An isoleucine with its backbone open to hydrogen bonding sits at the heart of our site, in a loop with charged residues on either side. It belongs to a DUF4314 domain-containing protein from Kocuria palustris, and our binder is a 124-residue nanobody. Everything we will see, structures and outcomes alike, comes from computation, with nothing measured.

The target, possibly one domain of the protein: MTIQTPNTGDRVRMIGLMDDPTPLPIGSEGTVRIARPDAGQIDVEWDNGSRLILLIEDPFEIIPNR

The starting nanobody: QVQLQESGGGLVQAGGSLRLSCAASEHTFRAYLIGWFRQAPGKEREFVAAINPDGDSTYYADSVKGRFTISRDNAKRTQYLQMSSLKPEDTAVYYCAAGRSLDGIPDESRYRYWGQGTQVTVSS

A model of the two together, with the target as the first chain:
Amino acid sequence: MTIQTPNTGDRVRMIGLMDDPTPLPIGSEGTVRIARPDAGQIDVEWDNGSRLILLIEDPFEIIPNR
Amino acid sequence: QVQLQESGGGLVQAGGSLRLSCAASEHTFRAYLIGWFRQAPGKEREFVAAINPDGDSTYYADSVKGRFTISRDNAKRTQYLQMSSLKPEDTAVYYCAAGRSLDGIPDESRYRYWGQGTQVTVSS
């Protein structure tokens, strides 16, 4: 299985917890603003207003747009 | 276990310059926002500066803008804080930290990993 970097406009959902002092709840959804493959960072506009950086290795899934 | 390690602290006269270093693992250096905080005796820890791994997103506290410059060296996996025009009020223990919150950059509670600190003393 190949891990793919999501594209701008993709929807993502957390399926596990980030390594962060205040991780997003499992099931949190957001829209990808920009992926930065060199840093392994995904800048997500989370639906709850958070600006936590999503990392490529975090437990998330790409979900269909609504 | 990932550790951050500060170095480069010391004694310097007012008006002088000093460069602090923050060494980190490759993953932390590549993937995390790196920030600097400082704490003077009897005061709360305060934000100084931060840099996103993209290299172009830098952030500074108002008290250090124009005097401090944050940068990165990818080959050494080291982040640098160049301090110039130092004042006695810059005297503090300086800490580097790693986080991932773009909406909490000056908020120390949003940083996951912390170094042990390096002393900077600016004499008049």
């Amino acid at each position: 299985m190949t891990i793919q970097t999501p594209n701008t406009g993709d929807r993502v959902r957390m399926i596990g917890l980030m390594d962060d002092p205040t991780p997003l709840p499992i099931g949190s959804e957001g829209t990808v603003r920009i992926a930065r493959p060199d840093a392994g960072q995904i800048d997500v506009e989370w639906d709850n207003g958070s600006r936590l950086i999503l990392l490529i290795e975090d437990p998330f899934e790409i979900i269909p747009n609504r | 276990q990932v550790q951050l390690q500060e170095s480069g602290g010391g004694l310097v006269q007012a008006g002088g310059s000093l460069r602090l270093s923050c060494a980190a693992s490759e993953h932390t250096f590549r993937a995390y926002l790196i920030g600097w905080f400082r704490q003077a005796p009897g005061k709360e820890r305060e934000f100084v500066a931060a840099i996103n791994p993209d290299g172009d997103s830098t952030y500074y506290a108002d008290s250090v803008k124009g005097r401090f410059t944050i940068s990165r060296d990818n080959a050494k996996r080291t982040q640098y804080l160049q301090m110039s025009s130092l004042k006695p009020e810059d005297t503090a223990v300086y800490y580097c930290a790693a986080g991932r919150s773009l909406d909490g950059i000056p908020d120390e509670s949003r940083y996951r990993y912390w170094g042990q600190g390096t002393q900077v003393t600016v004499s008049s």

Numbering runs sequentially along each chain, without an antibody scheme. Initially, the binder's CDR3 pairs backbone to backbone with target Arg51 and Ile53 and reaches the acidic Asp19 and Asp58. CDR1 and CDR2 cover the region around target Ala39 and Gln41. At each step, a script mutates the incumbent, our best design so far, and we compare the two.

## Step 1: Position 112

We begin in CDR3, mutating Arg112 to Ile, and predicted binding is much weaker. The arginine forms a salt bridge with target Asp19 and rests against Asp20 and Pro21. With isoleucine, the model cannot place the binder reliably. A short, uncharged side chain is probably a poor partner for this acidic loop. We keep the starting design.

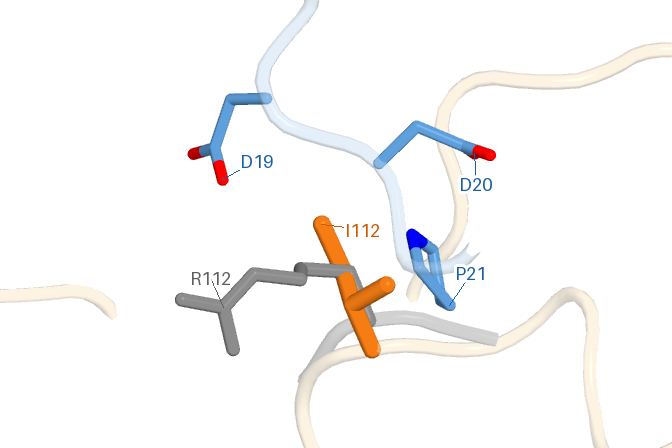
Arg112 to Ile, overlaid on the earlier pose near target Asp19, Asp20 and Pro21, with the old side chain gray, the new one orange and target residues blue. Throughout, dashed lines are the polar contacts of just the one model drawn; the discussion ignores those that don't recur across predictions.

## Step 2: Positions 31 and 106

Next come Ala31 to Met in CDR1 and Pro106 to Val in CDR3. The pair is predicted to stabilize the complex. Methionine keeps alanine's backbone hydrogen bond to target Gln41, and its long, flexible side chain adds packing against Gly40, Leu55 and Glu57. Binder Arg30 loses its hydrogen bond to the backbone of target Ala39.

Position 106 has no lasting target contact either way. That makes methionine the likelier contributor, though we cannot separate the two. Both go forward.

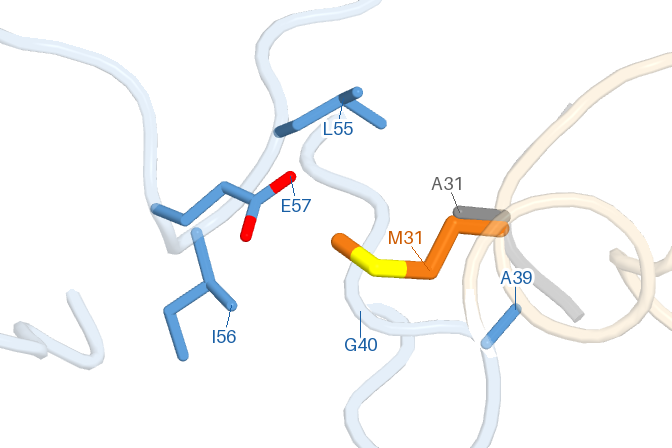
Ala31 to Met, with target Gly40, Leu55 and Glu57.

## Step 3: Position 102

Mutating Leu102 to Phe in CDR3 gives a far poorer predicted binder. Leucine lies against target Arg51 and Ile53 while its backbone pairs with Arg51. Phenylalanine yields no dependable pose. It is hydrophobic too, so the trouble may be the shape of its rigid ring. Leucine stays.

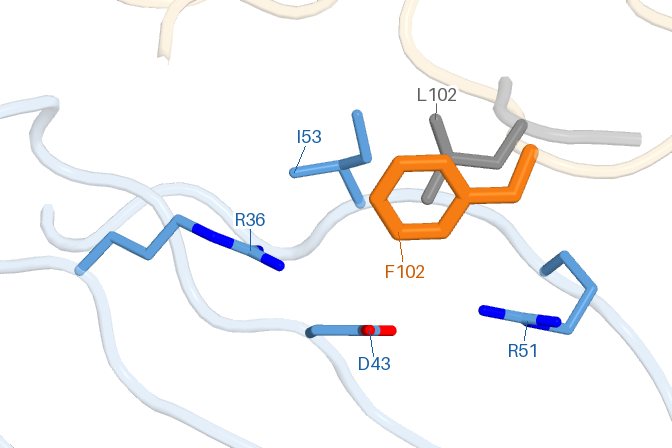
Leu102 to Phe, with target Arg36, Asp43, Arg51 and Ile53.

## Step 4: Positions 28 and 101

Now take Thr28 to Ile in CDR1 with Ser101 to His in CDR3. This variant comes out ahead in the prediction. Serine only grazes target Arg51 and Leu52. Histidine hydrogen-bonds to Asp20 and Thr22 and packs against both, as well as Leu52. Next door, binder Arg100 gives up packing on target Met18 and Asp20, but gains a salt bridge to Asp20 and packing on Leu52 and Ile53.

A ring with polar nitrogens seems well suited to this mixed surface. Position 28 stays clear of steady contact, although its share of the gain is unknown. Both mutations join the incumbent.

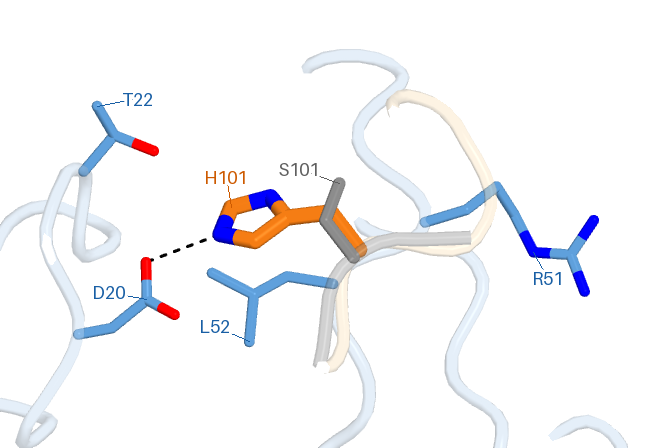
Ser101 to His, with target Asp20, Thr22, Arg51 and Leu52.

## Step 5: Position 102

Leu102 to Val, in CDR3, is expected to reduce affinity sharply, and we discard it. Leucine's fit against target Arg51 and Ile53 gives way to an uncertain pose. Valine is shorter and branches closer to the backbone. Since both a larger and a smaller hydrophobic residue fare badly, I infer that shape matters here.

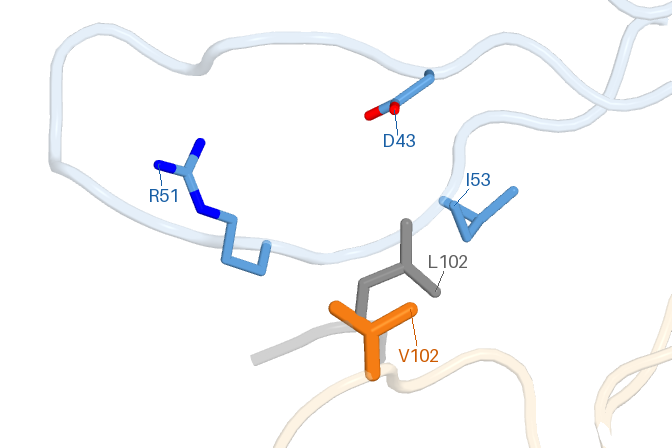
Leu102 to Val, with target Asp43, Arg51 and Ile53.

## Step 6: Positions 100 and 111

With Arg100 to Ala and Tyr111 to Met, both in CDR3, predicted binding is far weaker. Arginine makes salt bridges to target Asp20 and Asp58, hydrogen-bonds to the backbones of Asp19 and Ile53, and packs along Leu52, Ile53 and Leu55. Tyrosine merely brushes target Pro21. The variant has no credible pose. Losing arginine's charge and reach is the natural suspect, though the pairing leaves that unproven. The incumbent stands.

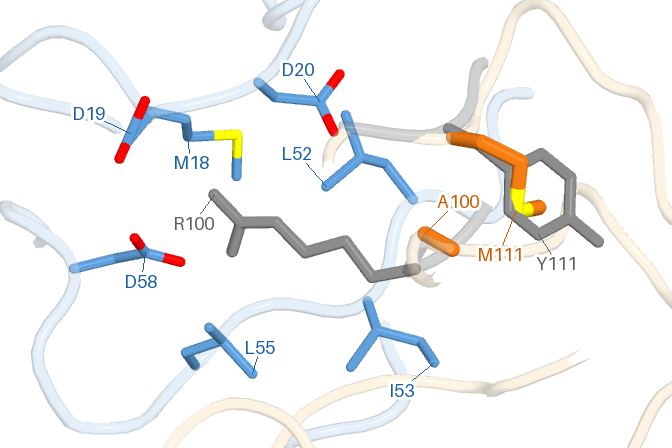
Arg100 to Ala and Tyr111 to Met, overlaid on the earlier pose near target Asp20, Ile53, Leu55 and Asp58.

## Step 7: Positions 54 and 101

Here we combine Asp54 to Gly in CDR2 with His101 to Ser in CDR3. The result falls far behind in the prediction. Glycine cannot supply aspartate's salt bridge to target Arg36, and serine lacks histidine's reach toward Asp20 and Thr22. No trustworthy pose emerges. Earlier designs docked with Ser101, so that reversion may not be the whole explanation. We keep neither mutation.

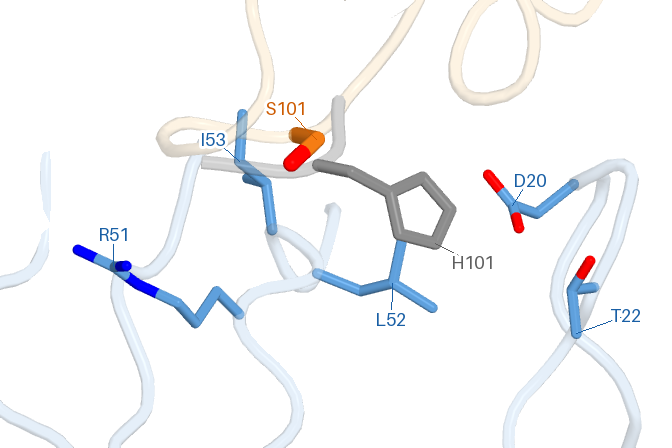
His101 to Ser, with target Asp20, Thr22 and Leu52.

## Step 8: Positions 54 and 101

At the same positions, Asp54 to Glu and His101 to Arg are predicted to destabilize the complex greatly. The charges look sensible: glutamate near target Arg36, arginine near target Asp20. Yet the binder no longer settles into a clear pose. Perhaps the longer side chains fit poorly, but we cannot tell which is responsible. Both are dropped.

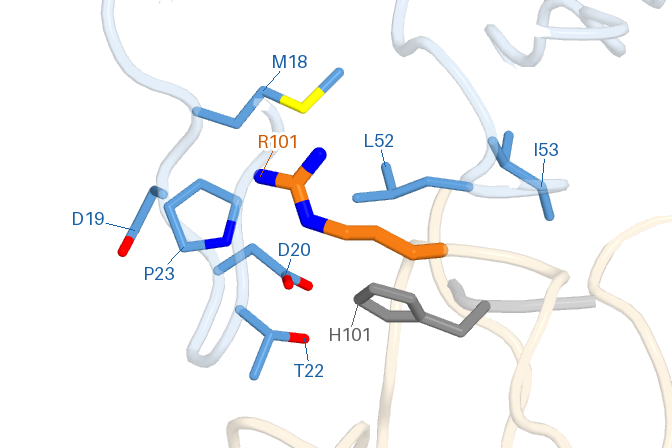
His101 to Arg, overlaid on the earlier pose near target Asp19, Asp20, Thr22 and Leu52.

## Step 9: Positions 100 and 103

Arg100 to Lys and Asp103 to Asn, both in CDR3, make a poorer predicted binder. Lysine retains the salt bridge to target Asp58, the backbone pairing with Ile53 and packing on Leu52 and Leu55. It loses the Asp20 salt bridge and the side-chain hydrogen bonds to the target backbone. Asparagine preserves aspartate's contacts with target Ser50 and Arg51, adding a hydrogen bond to the Gly49 backbone. Elsewhere, binder Asp54 loses its salt bridge.

Lysine's amine probably cannot span as many partners as arginine's broad guanidinium group, though asparagine may contribute to the loss. The incumbent remains.

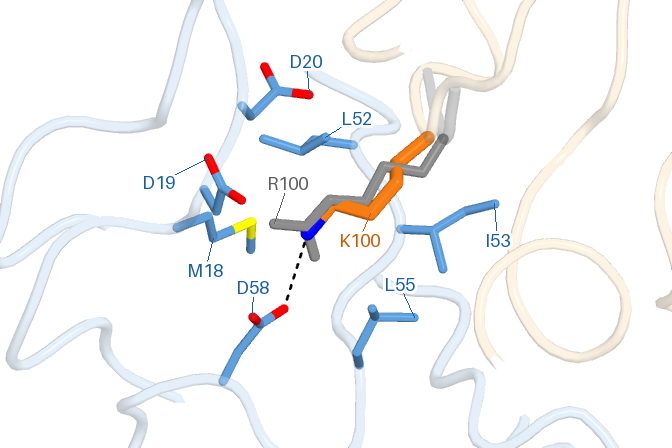
Arg100 to Lys, with target Asp19, Asp20, Ile53 and Asp58.

## Step 10: Positions 32 and 33

In CDR1, we try Tyr32 to Met with Leu33 to Arg, and expected affinity is greatly reduced. Tyrosine leans on target Leu55, while the binder's leucine hardly reaches target Gln41. The variant cannot be docked with confidence. Removing the aromatic ring could cost packing, or the new charge could disturb the binder's loops. We keep the original pair.

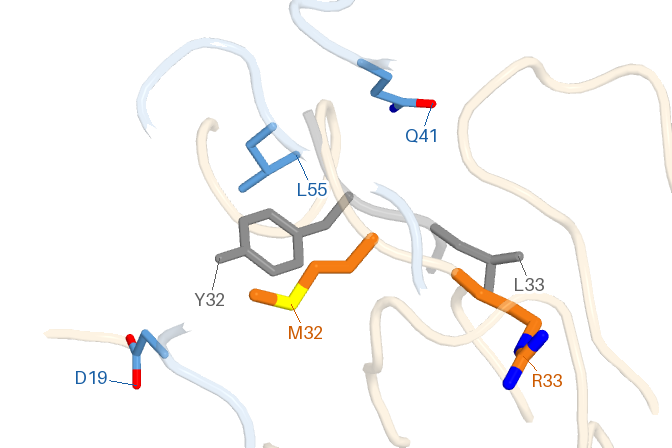
Tyr32 to Met and Leu33 to Arg, with target Asp19, Gln41 and Leu55.

## Step 11: Positions 100 and 109

Pairing Arg100 to Tyr with Ser109 to Thr in CDR3 leaves the design far behind in the prediction. Serine only skims target Pro21 and Thr22, whereas arginine links Asp20 and Asp58. The model finds no reliable pose. Tyrosine offers bulk but no positive charge, which plausibly matters more than threonine's extra methyl group. Neither is retained.

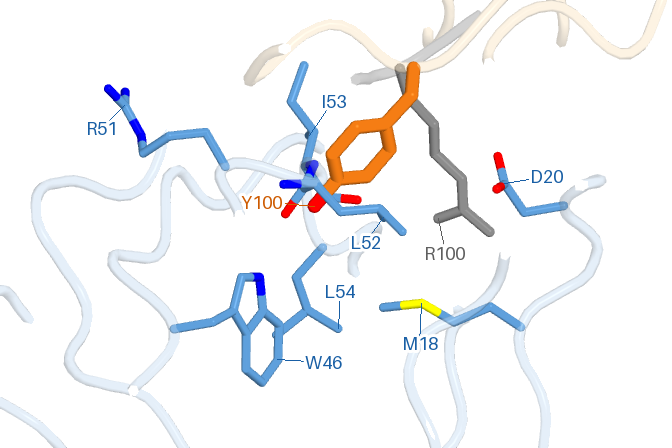
Arg100 to Tyr, overlaid on the earlier pose near target Asp20, Leu52 and Ile53.

## Step 12: Positions 110 and 112

For Arg110 to Tyr and Arg112 to Ala, again in CDR3, predicted binding is much weaker. Tyrosine still rests on target Thr22, but without arginine's hydrogen bond. Alanine still touches target Pro21, but the Asp19 salt bridge disappears. Binder Arg30 and Arg100 also lose hydrogen bonds to the target backbone, while Tyr113 gains one to Asp19. As in step 1, the acidic loop appears to favor positive charge. Both arginines stay.

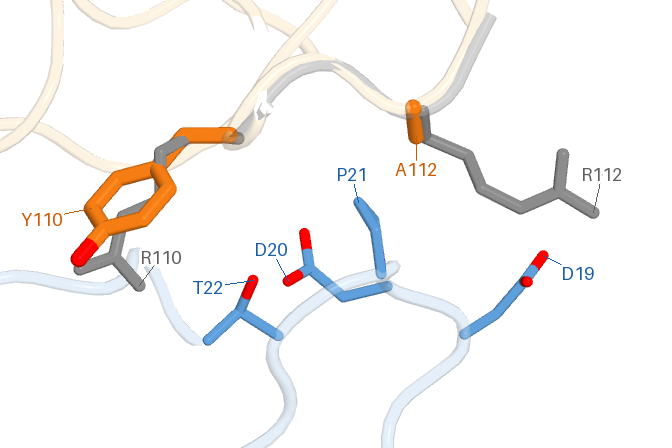
Arg110 to Tyr and Arg112 to Ala, with target Asp19, Pro21 and Thr22.

## Step 13: Position 30

Arg30 to Tyr in CDR1 is predicted to destabilize the complex substantially. Arginine hydrogen-bonds to the backbones of target Pro37 and Asp38 and packs against Ala39, all in a short helix. Tyrosine makes only glancing contact with Ala39. In CDR2, Asn52 also loses its bond to target Gln41, and Pro53 its packing on Ala39. A flexible hydrogen-bond donor seems to suit this helix, so arginine stays.

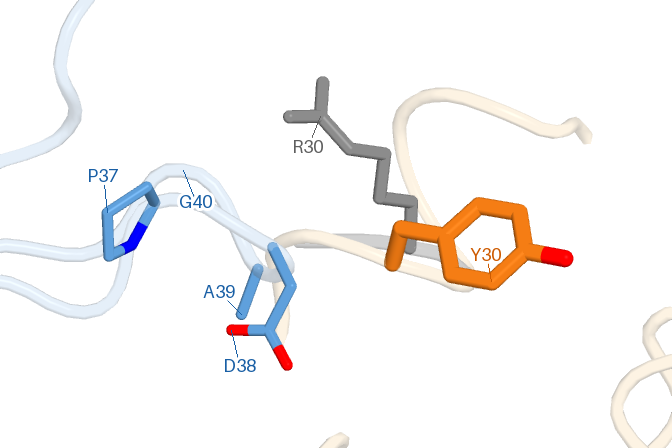
Arg30 to Tyr, with target Pro37, Asp38 and Ala39.

## Step 14: Positions 101 and 102

His101 to Ser together with Leu102 to Glu, in CDR3, is a much poorer predicted binder. Serine loses histidine's bonds to target Asp20 and Thr22 and scarcely meets Leu52. Glutamate holds no steady contact, despite the nearby target Arg51. Backbone pairing is lost both here and between binder Arg100 and target Ile53. A new salt bridge from binder Arg110 to target Asp20 apparently cannot compensate. We reject the pair.

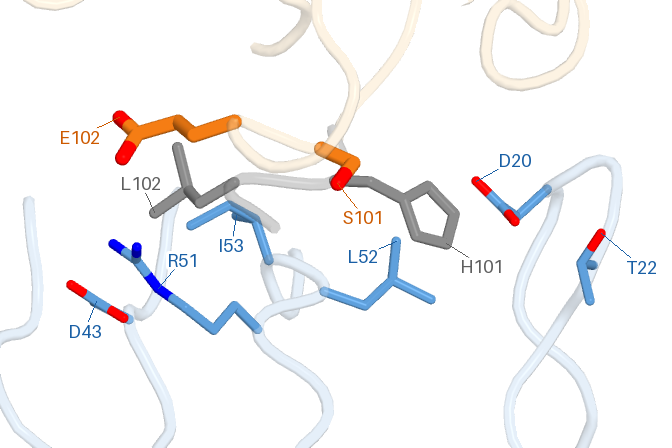
His101 to Ser and Leu102 to Glu, with target Asp20, Thr22, Arg51 and Ile53.

## Step 15: Position 53

Pro53 to Asn in CDR2 is expected to enhance affinity. Proline packs against target Ala39 and Gln41. Asparagine keeps only the Ala39 contact, and neighboring binder Asp54 loses its salt bridge to target Arg36. These contacts do not explain the gain. Releasing proline's backbone constraint may help, but that is conjecture. This variant becomes the incumbent.

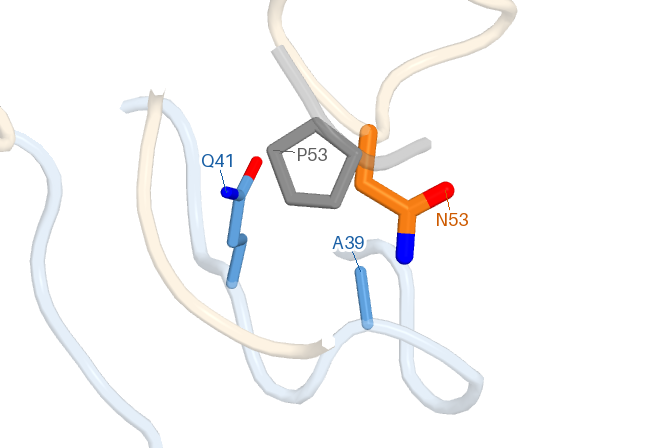
Pro53 to Asn, with target Ala39 and Gln41.

## Step 16: Positions 30 and 53

With Arg30 to Ser in CDR1 and Asn53 to Arg in CDR2, the design comes out far behind in the prediction. Both original residues touch target Ala39, and Arg30 also bonds to the Asp38 backbone. The variant's pose is unresolved. Serine may be too short, or the new arginine too bulky. The incumbent holds.

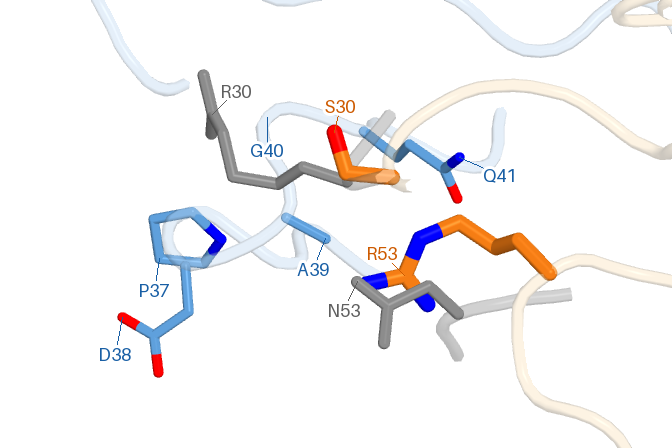
Arg30 to Ser and Asn53 to Arg, with target Pro37, Asp38, Ala39 and Gln41.

## What this target wants

Our best design comes from step 15, carrying Thr28 to Ile, Ala31 to Met, Pro53 to Asn, Ser101 to His and Pro106 to Val. Its interface is modelled with confidence, and its predicted binding is far stronger than the starting design's.

Its sequence: QVQLQESGGGLVQAGGSLRLSCAASEHIFRMYLIGWFRQAPGKEREFVAAINNDGDSTYYADSVKGRFTISRDNAKRTQYLQMSSLKPEDTAVYYCAAGRHLDGIVDESRYRYWGQGTQVTVSS

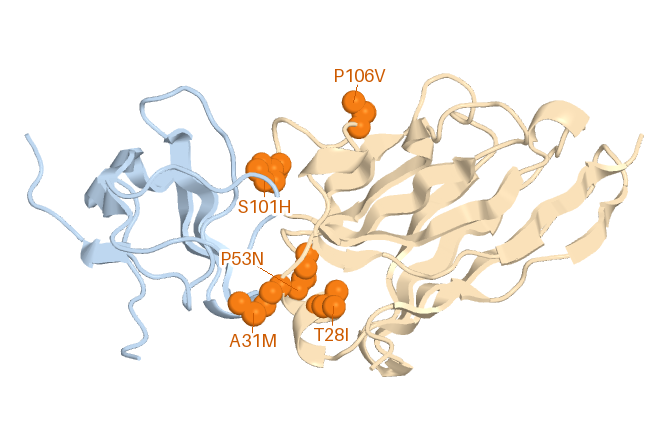
The final complex, target pale blue and binder pale orange, with side chains that differ from the start as orange spheres.

The predictions favor a CDR3 that pairs with the backbone of target Arg51 and Ile53. On the binder, they favor arginine at 100 to span target Asp20 and Asp58, histidine's polar ring at 101 for Asp20 and Thr22, and leucine's particular shape at 102. Arginine at 112 supplies positive charge for target Asp19.

In CDR1, they favor a long hydrogen-bond donor at 30 for the target helix, and packing from Met31 and Tyr32 against target Leu55. In CDR2, asparagine at 53 is preferred to proline, for unclear reasons. The case for positions 31, 32, 100 and 101 rests on paired mutations.

What the predictions discourage is stripping positive charge from beside the acidic loop, resizing Leu102, or putting tyrosine in place of Arg30. Matching charge or hydrophobicity alone does not seem enough for this site: the side chain also needs the reach and shape to fit.